A minibinder against a Roseburia stage 0 sporulation protein A homolog

Target, a stage 0 sporulation protein A homolog from Roseburia, possibly a single domain of it: MMVDHALKNKIPVFIMGNVEELEVIWHSIPKQMINGIFTRPVNVNEMVDSICSQVDEFYQKKKKTILAVDDSGIILRKIKKLLDDKYQVILANSGAMAIKYLTLNTPDLILLDYAMPIVDGKQVMQMLREDPEFRDIPIIFLTGKNDAETVKNVMALKPDGYLLKNMDPQSLHTAIDHFFAERAEQEN

Starting binder, 68 residues: SEEYDPENEEDVKELIKLLKEVEKVKDEKSLEKFLKKVEKTKFSPIVGPKGKNGKYAIIIQPKKKKKN

Predicted complex (target, then binder):
């Protein structure tokens, strides 16, 4: 029952027992379904620390990564606080910082401000679209002002979405959840 | 044909209009009106639930075409 539920929901599974109990379990449950095994007698503090560490690693590996790029630290911190419960949020306060991150990492989504000094969002997106490794990373542009030249320049880069910066925090979290869910359906 | 074209002034004007109308969405009535307008365009929305401040987060994305 509990193991079946964990498989359906992909949650980490830990078991504890003496040697005889654990040997019986191997006849019933594949070892690859189990994230940790503790043989009695146990040190409770060591067991708790081990479980907490392994649970953290398990969910950290499952989180999708969002790179948020904006020259406003205030906006970046709001995005991180909002999304950090479900996503691994990486902050870049410049186009150059974003490029540095991207040379070593591949996020699952980029939230990209267009108007940044020195290296703007257009330059960042152009670099991404020219590289086969990165050109399929979805990009949502964060827009504050919608003059025709800015919109035309952004449209030419064919982003995956457009989002106003003055949105509601909780509403944004759900919109991002739906964005990922919609794209997962297209992959099937 | 139905994919947006950034060199088409009408497609650019359409996106600008949608983005300005997102700012005006403040309740279910105005949201429904917005959704009916965007349905007629080359774009589609992803809409979060109404927030505590009464506003919505709306992602405007290009409509996707089926490929045979």
């Amino acid at each position: 029952m509990m193991v079946d539920h964990a498989l359906k929901n992909k949650i980490p599974v830990f078991i504890m027992g003496n040697v005889e109990e654990l040997e019986v379990i191997w006849h019933s449950i594949p070892k690859q379904m189990i994230n940790g095994i503790f043989t009695r007698p146990v040190n409770v503090n060591e067991m708790v620390d081990s479980i907490c560490s392994q649970v953290d690693e398990f969910y950290q590996k499952k989180k999708k990564t969002i790179l948020a790029v904006d020259d406003s630290g205030i906006i970046l911190r709001k995005i991180k606080k909002l999304l950090d419960d479900k996503y691994q949020v990486i902050l870049a306060n410049s186009g150059a910082m974003a490029i540095k991150y991207l040379t070593l990492n591949t996020p699952d989504l980029i939230l990209l401000d267009y108007a940044m000094p020195i290296v703007d969002g257009k330059q960042v997106m152009q670099m991404l679209r020219e590289d086969p490794e990165f050109r399929d990373i979805p990009i949502i542009f964060l827009t504050g002002k919608n003059d025709a030249e800015t919109v035309k320049n952004v449209m030419a880069l064919k982003p995956d979405g457009y989002l106003l910066k003055n949105m509601d925090p909780q509403s944004l979290h759900t919109a991002i959840d739906h964005f990922f869910a919609e794209r997962a359906e297209q992959e099937n | 044909s139905e994919e947006y074209d950034p060199e088409n002034e009408e497609d650019v004007k359409e996106l600008i209009k949608l983005l300005k109308e997102v700012e005006k969405v403040k309740d279910e009535k105005s949201l429904e009106k917005f959704l009916k307008k965007v349905e007629k365009t080359k774009f589609s929305p992803i809409v979060g639930p109404k927030g505590k401040n009464g506003k919505y987060a709306i992602i405007i994305q290009p409509k996707k075409k089926k490929k045979n």

The site has two adjoining parts. The binder's first helix and the loop before it lie along target A148, V151, K152, M155, Y162 and L164. Its two strands and their connecting loop meet a target helix bearing S171, T174, A175, H178, F179 and E182, while binder I60 pairs backbone to backbone with target Y162. Residues numbered above 100 always belong to the target.

All structures and binding effects here are computed, and however plausible, none has been measured. Each round is compared with the reference, the best design up to that point.

Round 1 makes V12->G/L15->F, which is predicted to be highly detrimental to binding. In the reference, binder V12 rests against target K152 and M155, and L15 against V151, M155 and Y162. The variant cannot be placed reliably on the target. Glycine removes a nonpolar side chain and tends to loosen a helix, while phenylalanine may crowd the space leucine fills. Either could be responsible.

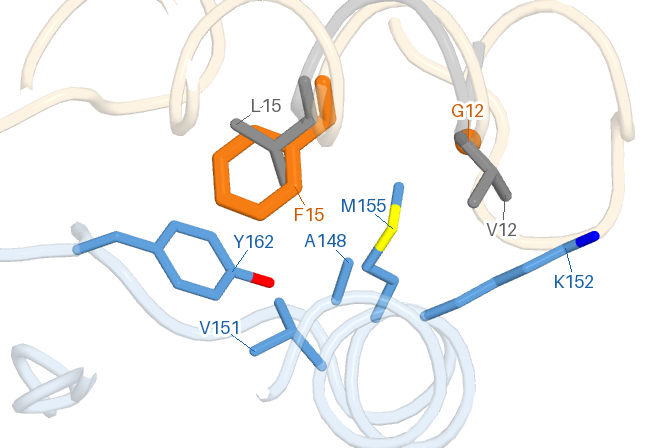
V12->G/L15->F near target V151, K152, M155 and Y162, with old side chains in gray, new ones in orange and target residues in blue. Here and below, any dashes link polar atoms that lie close in one sampled model; the text counts only contacts that most of the models share.

Round 2, L15->A/A57->N, likely gives a far poorer binder than the reference. Again no dependable complex emerges. Alanine would leave much of L15's hydrophobic contact unfilled. Binder A57 sits against target M167, S171 and L172, with a backbone hydrogen bond to S171, and a larger, polar asparagine may fit badly there. The two effects cannot be separated.

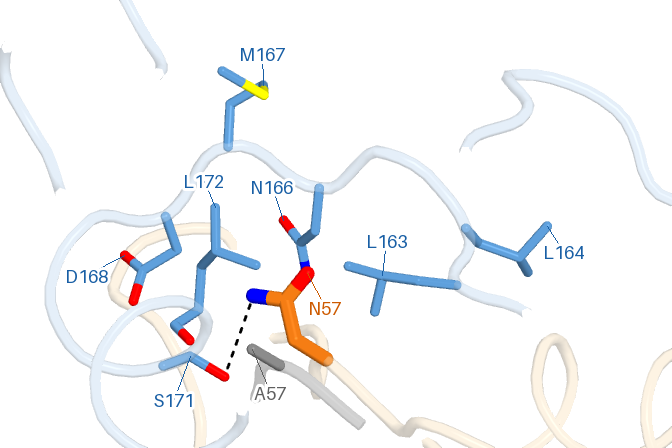
A57->N beside target M167, D168, S171 and L172.

Round 3 tests Y4->P, and predicted binding improves. The tyrosine, in the binder's opening loop, leans on target M155 and K158, whereas proline only grazes M155. The contacts therefore do not explain the gain, though proline may stiffen the loop in a useful shape. This variant becomes the reference.

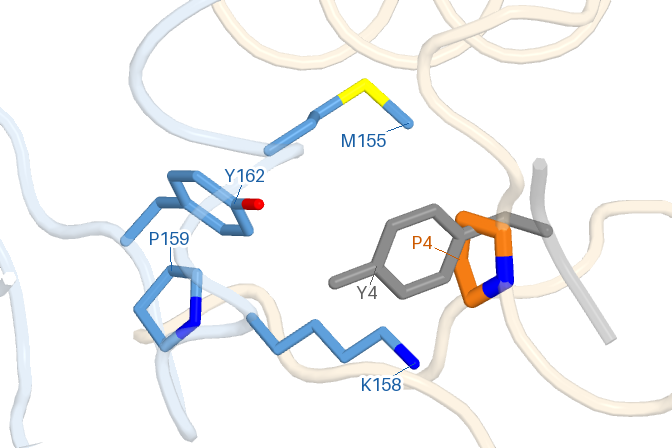
Y4->P near target M155, K158, P159 and Y162.

In round 4, P49->E/K52->P is modelled as a stronger binder than the reference. Both positions lie in the loop between the binder's strands. P49 touches target S171 and T174 and has a backbone hydrogen bond with S171, while E49 has such bonds with both. K52 only brushes D168, but P52 settles against Q170. Elsewhere, binder V47 gains a backbone hydrogen bond to H178 and V22 reaches M167. Replacing proline frees a backbone NH at 49, and adding one restrains 52, which together may seat the loop better. Neither can be credited alone, and both are carried into the new reference.

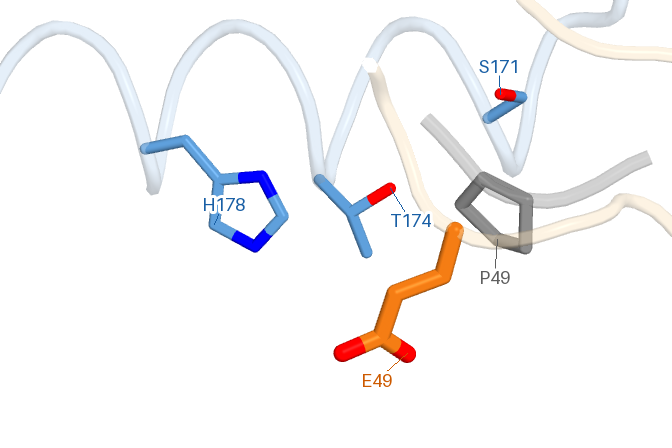
P49->E beside target S171, T174 and H178.

Round 5, G51->W/I58->Y, seems to hurt predicted binding badly. Binder G51 lightly touches target D168 and S171 from the same loop, and I58, on the second strand, skims Y162, L163 and M167. The variant has no trustworthy bound arrangement. The loop may need glycine's flexibility, or either ring may lack room.

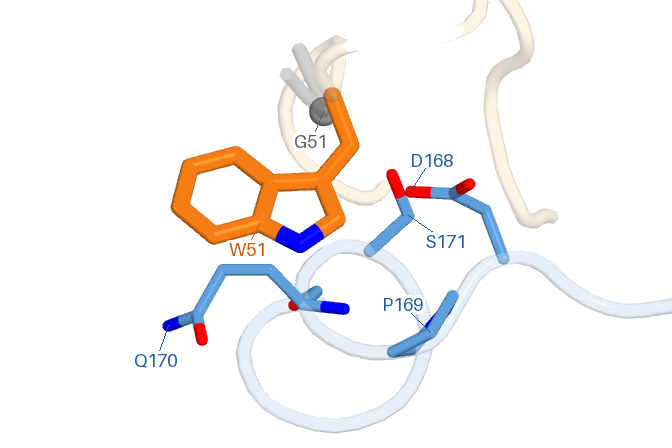
G51->W near target D168, P169, Q170 and S171.

Round 6, L19->F/V22->I, computes as roughly equivalent to the reference. On the binder's first helix, F19 keeps leucine's contacts with target N146 and L164 and adds T143 and Y162. I22 meets L164 and M167 just as valine does, while binder E23 loses touch with L164. This patch appears to accept larger hydrophobic groups without rewarding them, and the reference stands.

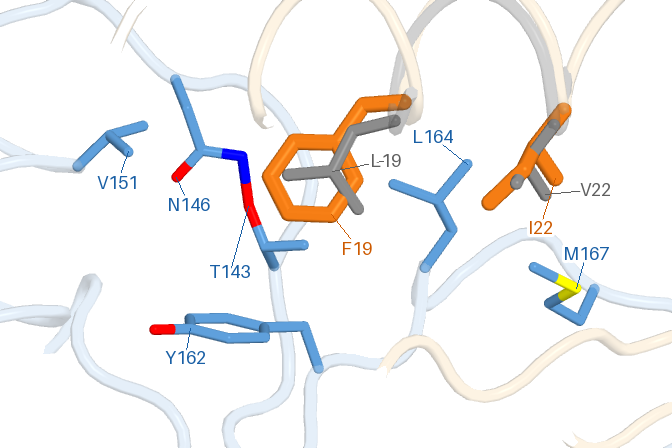
L19->F/V22->I among target T143, N146, Y162, L164 and M167.

Round 7 brings I16->V/V47->P, which is expected to be neutral for binding. The shorter V16 still reaches target A148 and V151. P47 retains the backbone hydrogen bond to H178, which suggests that the bond uses the binder's carbonyl, since proline has no NH to donate. New contacts from binder K20 to N146 and I59 to F179 bring no net gain, and neither substitution is kept.

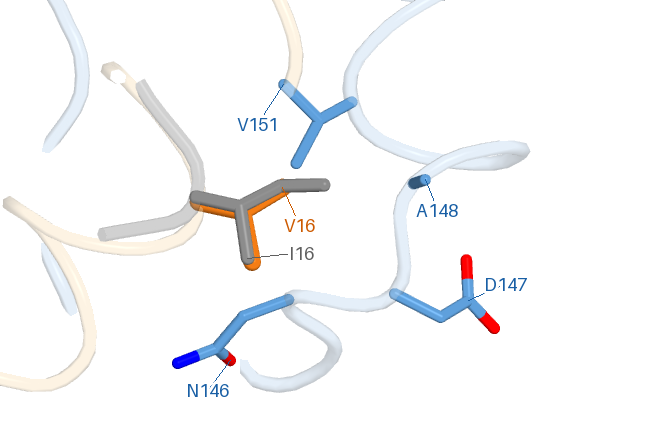
I16->V beside target N146, A148 and V151.

Round 8, F43->I, likely yields a poorer binder than the reference. F43, on the binder's first strand, has only a glancing contact with target Y162. Isoleucine makes no consistent contact, although binder I60 now leans on Y162. So small a change at the interface hardly explains the loss, and the ring may instead support the binder's own fold.

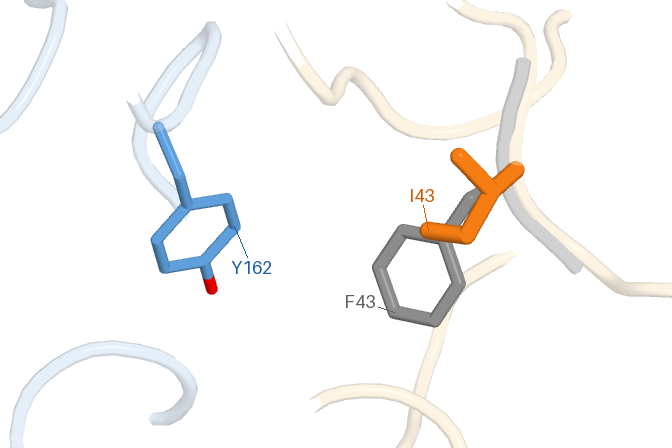
F43->I near target Y162.

Round 9 takes I16->V alone, and predicted binding holds. Both side chains lie against target A148 and V151, so isoleucine's extra carbon appears dispensable. The reference is unchanged.

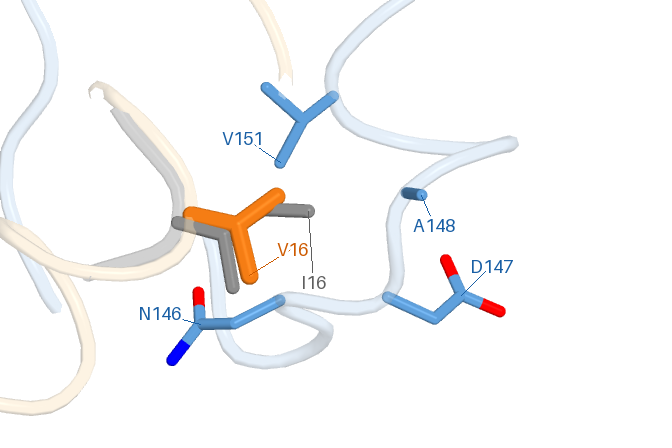
I16->V with target N146, D147, A148 and V151.

In round 10, I16->V/V22->I is modelled as about as effective as the reference. V16 touches target N146 as well as A148 and V151, and I22 keeps L164 and M167. These conservative exchanges preserve the nonpolar face of the helix, plausibly why so little changes. They are not adopted.

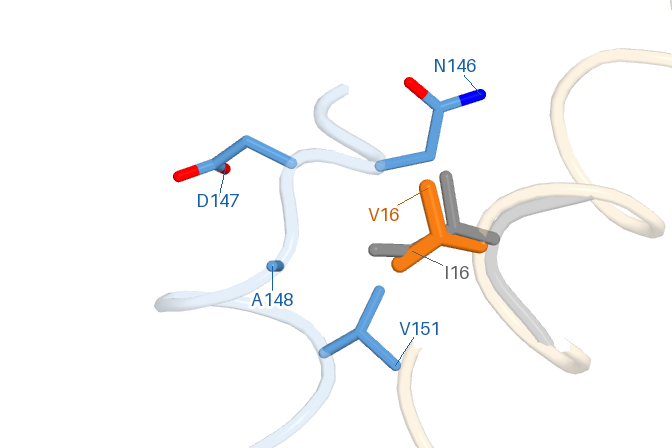
I16->V, from the paired substitution, near target N146, A148 and V151.

Round 11, L15->R/E23->K, looks very damaging to predicted binding. R15 still contacts target V151, M155 and Y162, K23 still contacts L164, and binder G48 gains a backbone hydrogen bond to S171. Keeping the same neighbors does not mean suiting them, however: arginine brings a charge into a hydrophobic patch, probably at the cost of shedding water. The charge reversal at 23 may also contribute.

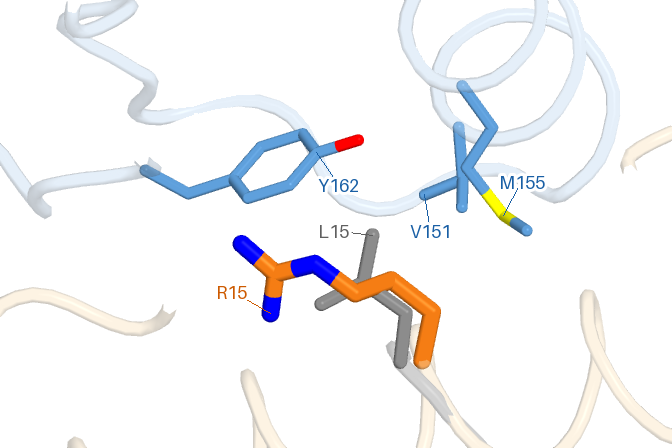
L15->R against target V151, M155 and Y162.

Round 12, F43->V/I60->R, computes as far worse than the reference. No convincing complex forms, so the backbone pairing of binder I60 with target Y162 cannot be followed. Arginine could in principle make the same bonds, but it replaces a side chain that favors strands with a long, charged one. The ring at 43 is also gone, a loss already unfavorable in round 8, so I60->R cannot take sole blame.

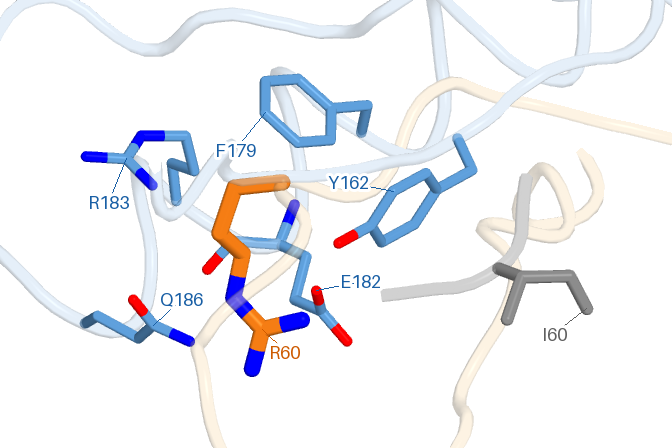
I60->R, with the variant laid onto the reference pose, near target Y162, F179, E182 and R183.

Round 13 makes I58->Y/K64->L, which is predicted to be strongly detrimental. Like isoleucine, Y58 only skims the target, at Y162 and L163 and now L164 in place of M167. Binder K64 lies against E182 and Q186 and forms a salt bridge with E182, all of which leucine gives up. A new contact between binder I59 and F179 does not compensate. The lost charge pair is a plausible cause, but I58->Y also appears in round 5 and may be harmful itself.

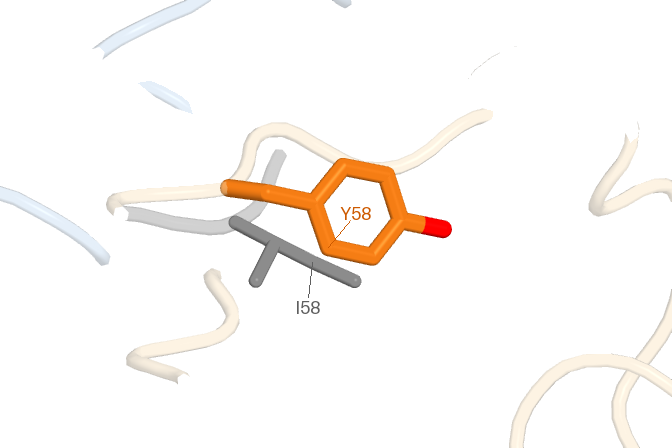
I58->Y, with no target residue close enough to be drawn.

Round 14, V47->Q/G48->M, likely makes a much poorer binder than the reference. Binder V47 supplies the backbone hydrogen bond to target H178, and G48 lies just within reach of S171, T174, A175 and H178. The variant's position on the target is unresolved. Since 47 accepts proline in round 7, crowding by methionine at 48 is a reasonable suspicion, though glutamine is not cleared.

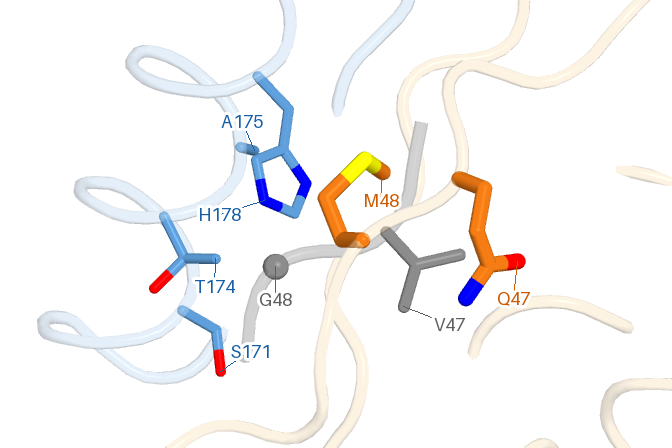
V47->Q/G48->M beside target S171, T174, A175 and H178.

Round 15 tests L19->F alone, and predicted binding stays about level. The ring again adds target T143 and Y162 to leucine's contacts with N146 and L164. The wider contact brings no evident advantage, and leucine stays.

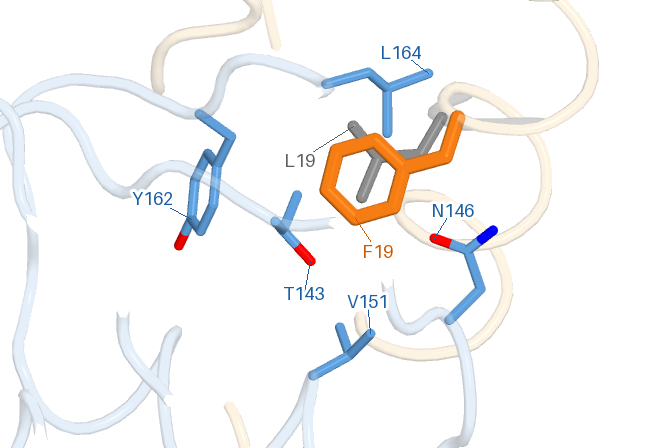
L19->F among target T143, N146, Y162 and L164.

The best design overall is the reference from round 4, carrying Y4->P/P49->E/K52->P. It is predicted to bind far better than the start, and its interface is modelled with confidence.

Final binder: SEEPDPENEEDVKELIKLLKEVEKVKDEKSLEKFLKKVEKTKFSPIVGEKGPNGKYAIIIQPKKKKKN

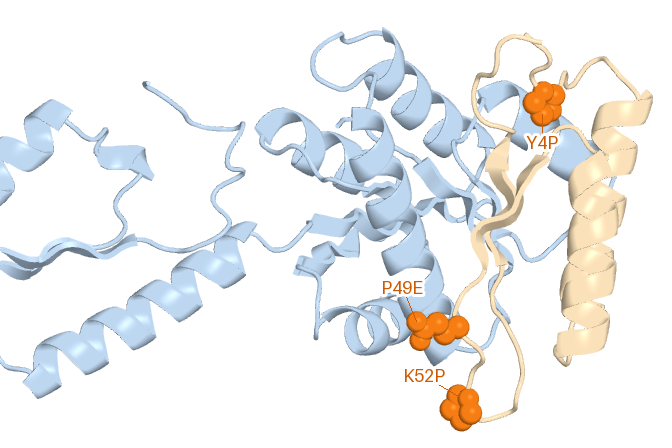
The final complex, with the target in pale blue, the binder in pale orange and side chains that differ from the start as orange spheres.

The predictions favor a binder that covers both parts of the site. Target V151, M155 and Y162 appear to want aliphatic partners, V12 and especially L15. Every variant replacing L15 does much worse, though each carries a second substitution. Nearby positions are more forgiving: isoleucine or valine serves at 16 and 22, and leucine or phenylalanine at 19. Proline is preferred to tyrosine at 4, and in the final model binder E3 and E7 form salt bridges with target K158 and K152.

Along the other target helix, the predictions favor E49 with P52 and backbone hydrogen bonds to S171, T174 and H178. Binder I46 and I59 supply hydrophobic contact, I60 pairs with Y162, and Q61 and K64 offer polar and positive partners to E182. The clearest single substitution to avoid is F43->I. On the weaker evidence of paired substitutions, the predictions also disfavor charge at 15 or 60, larger side chains at G48, G51, A57 or I58, glycine at 12, and loss of the lysine at 64.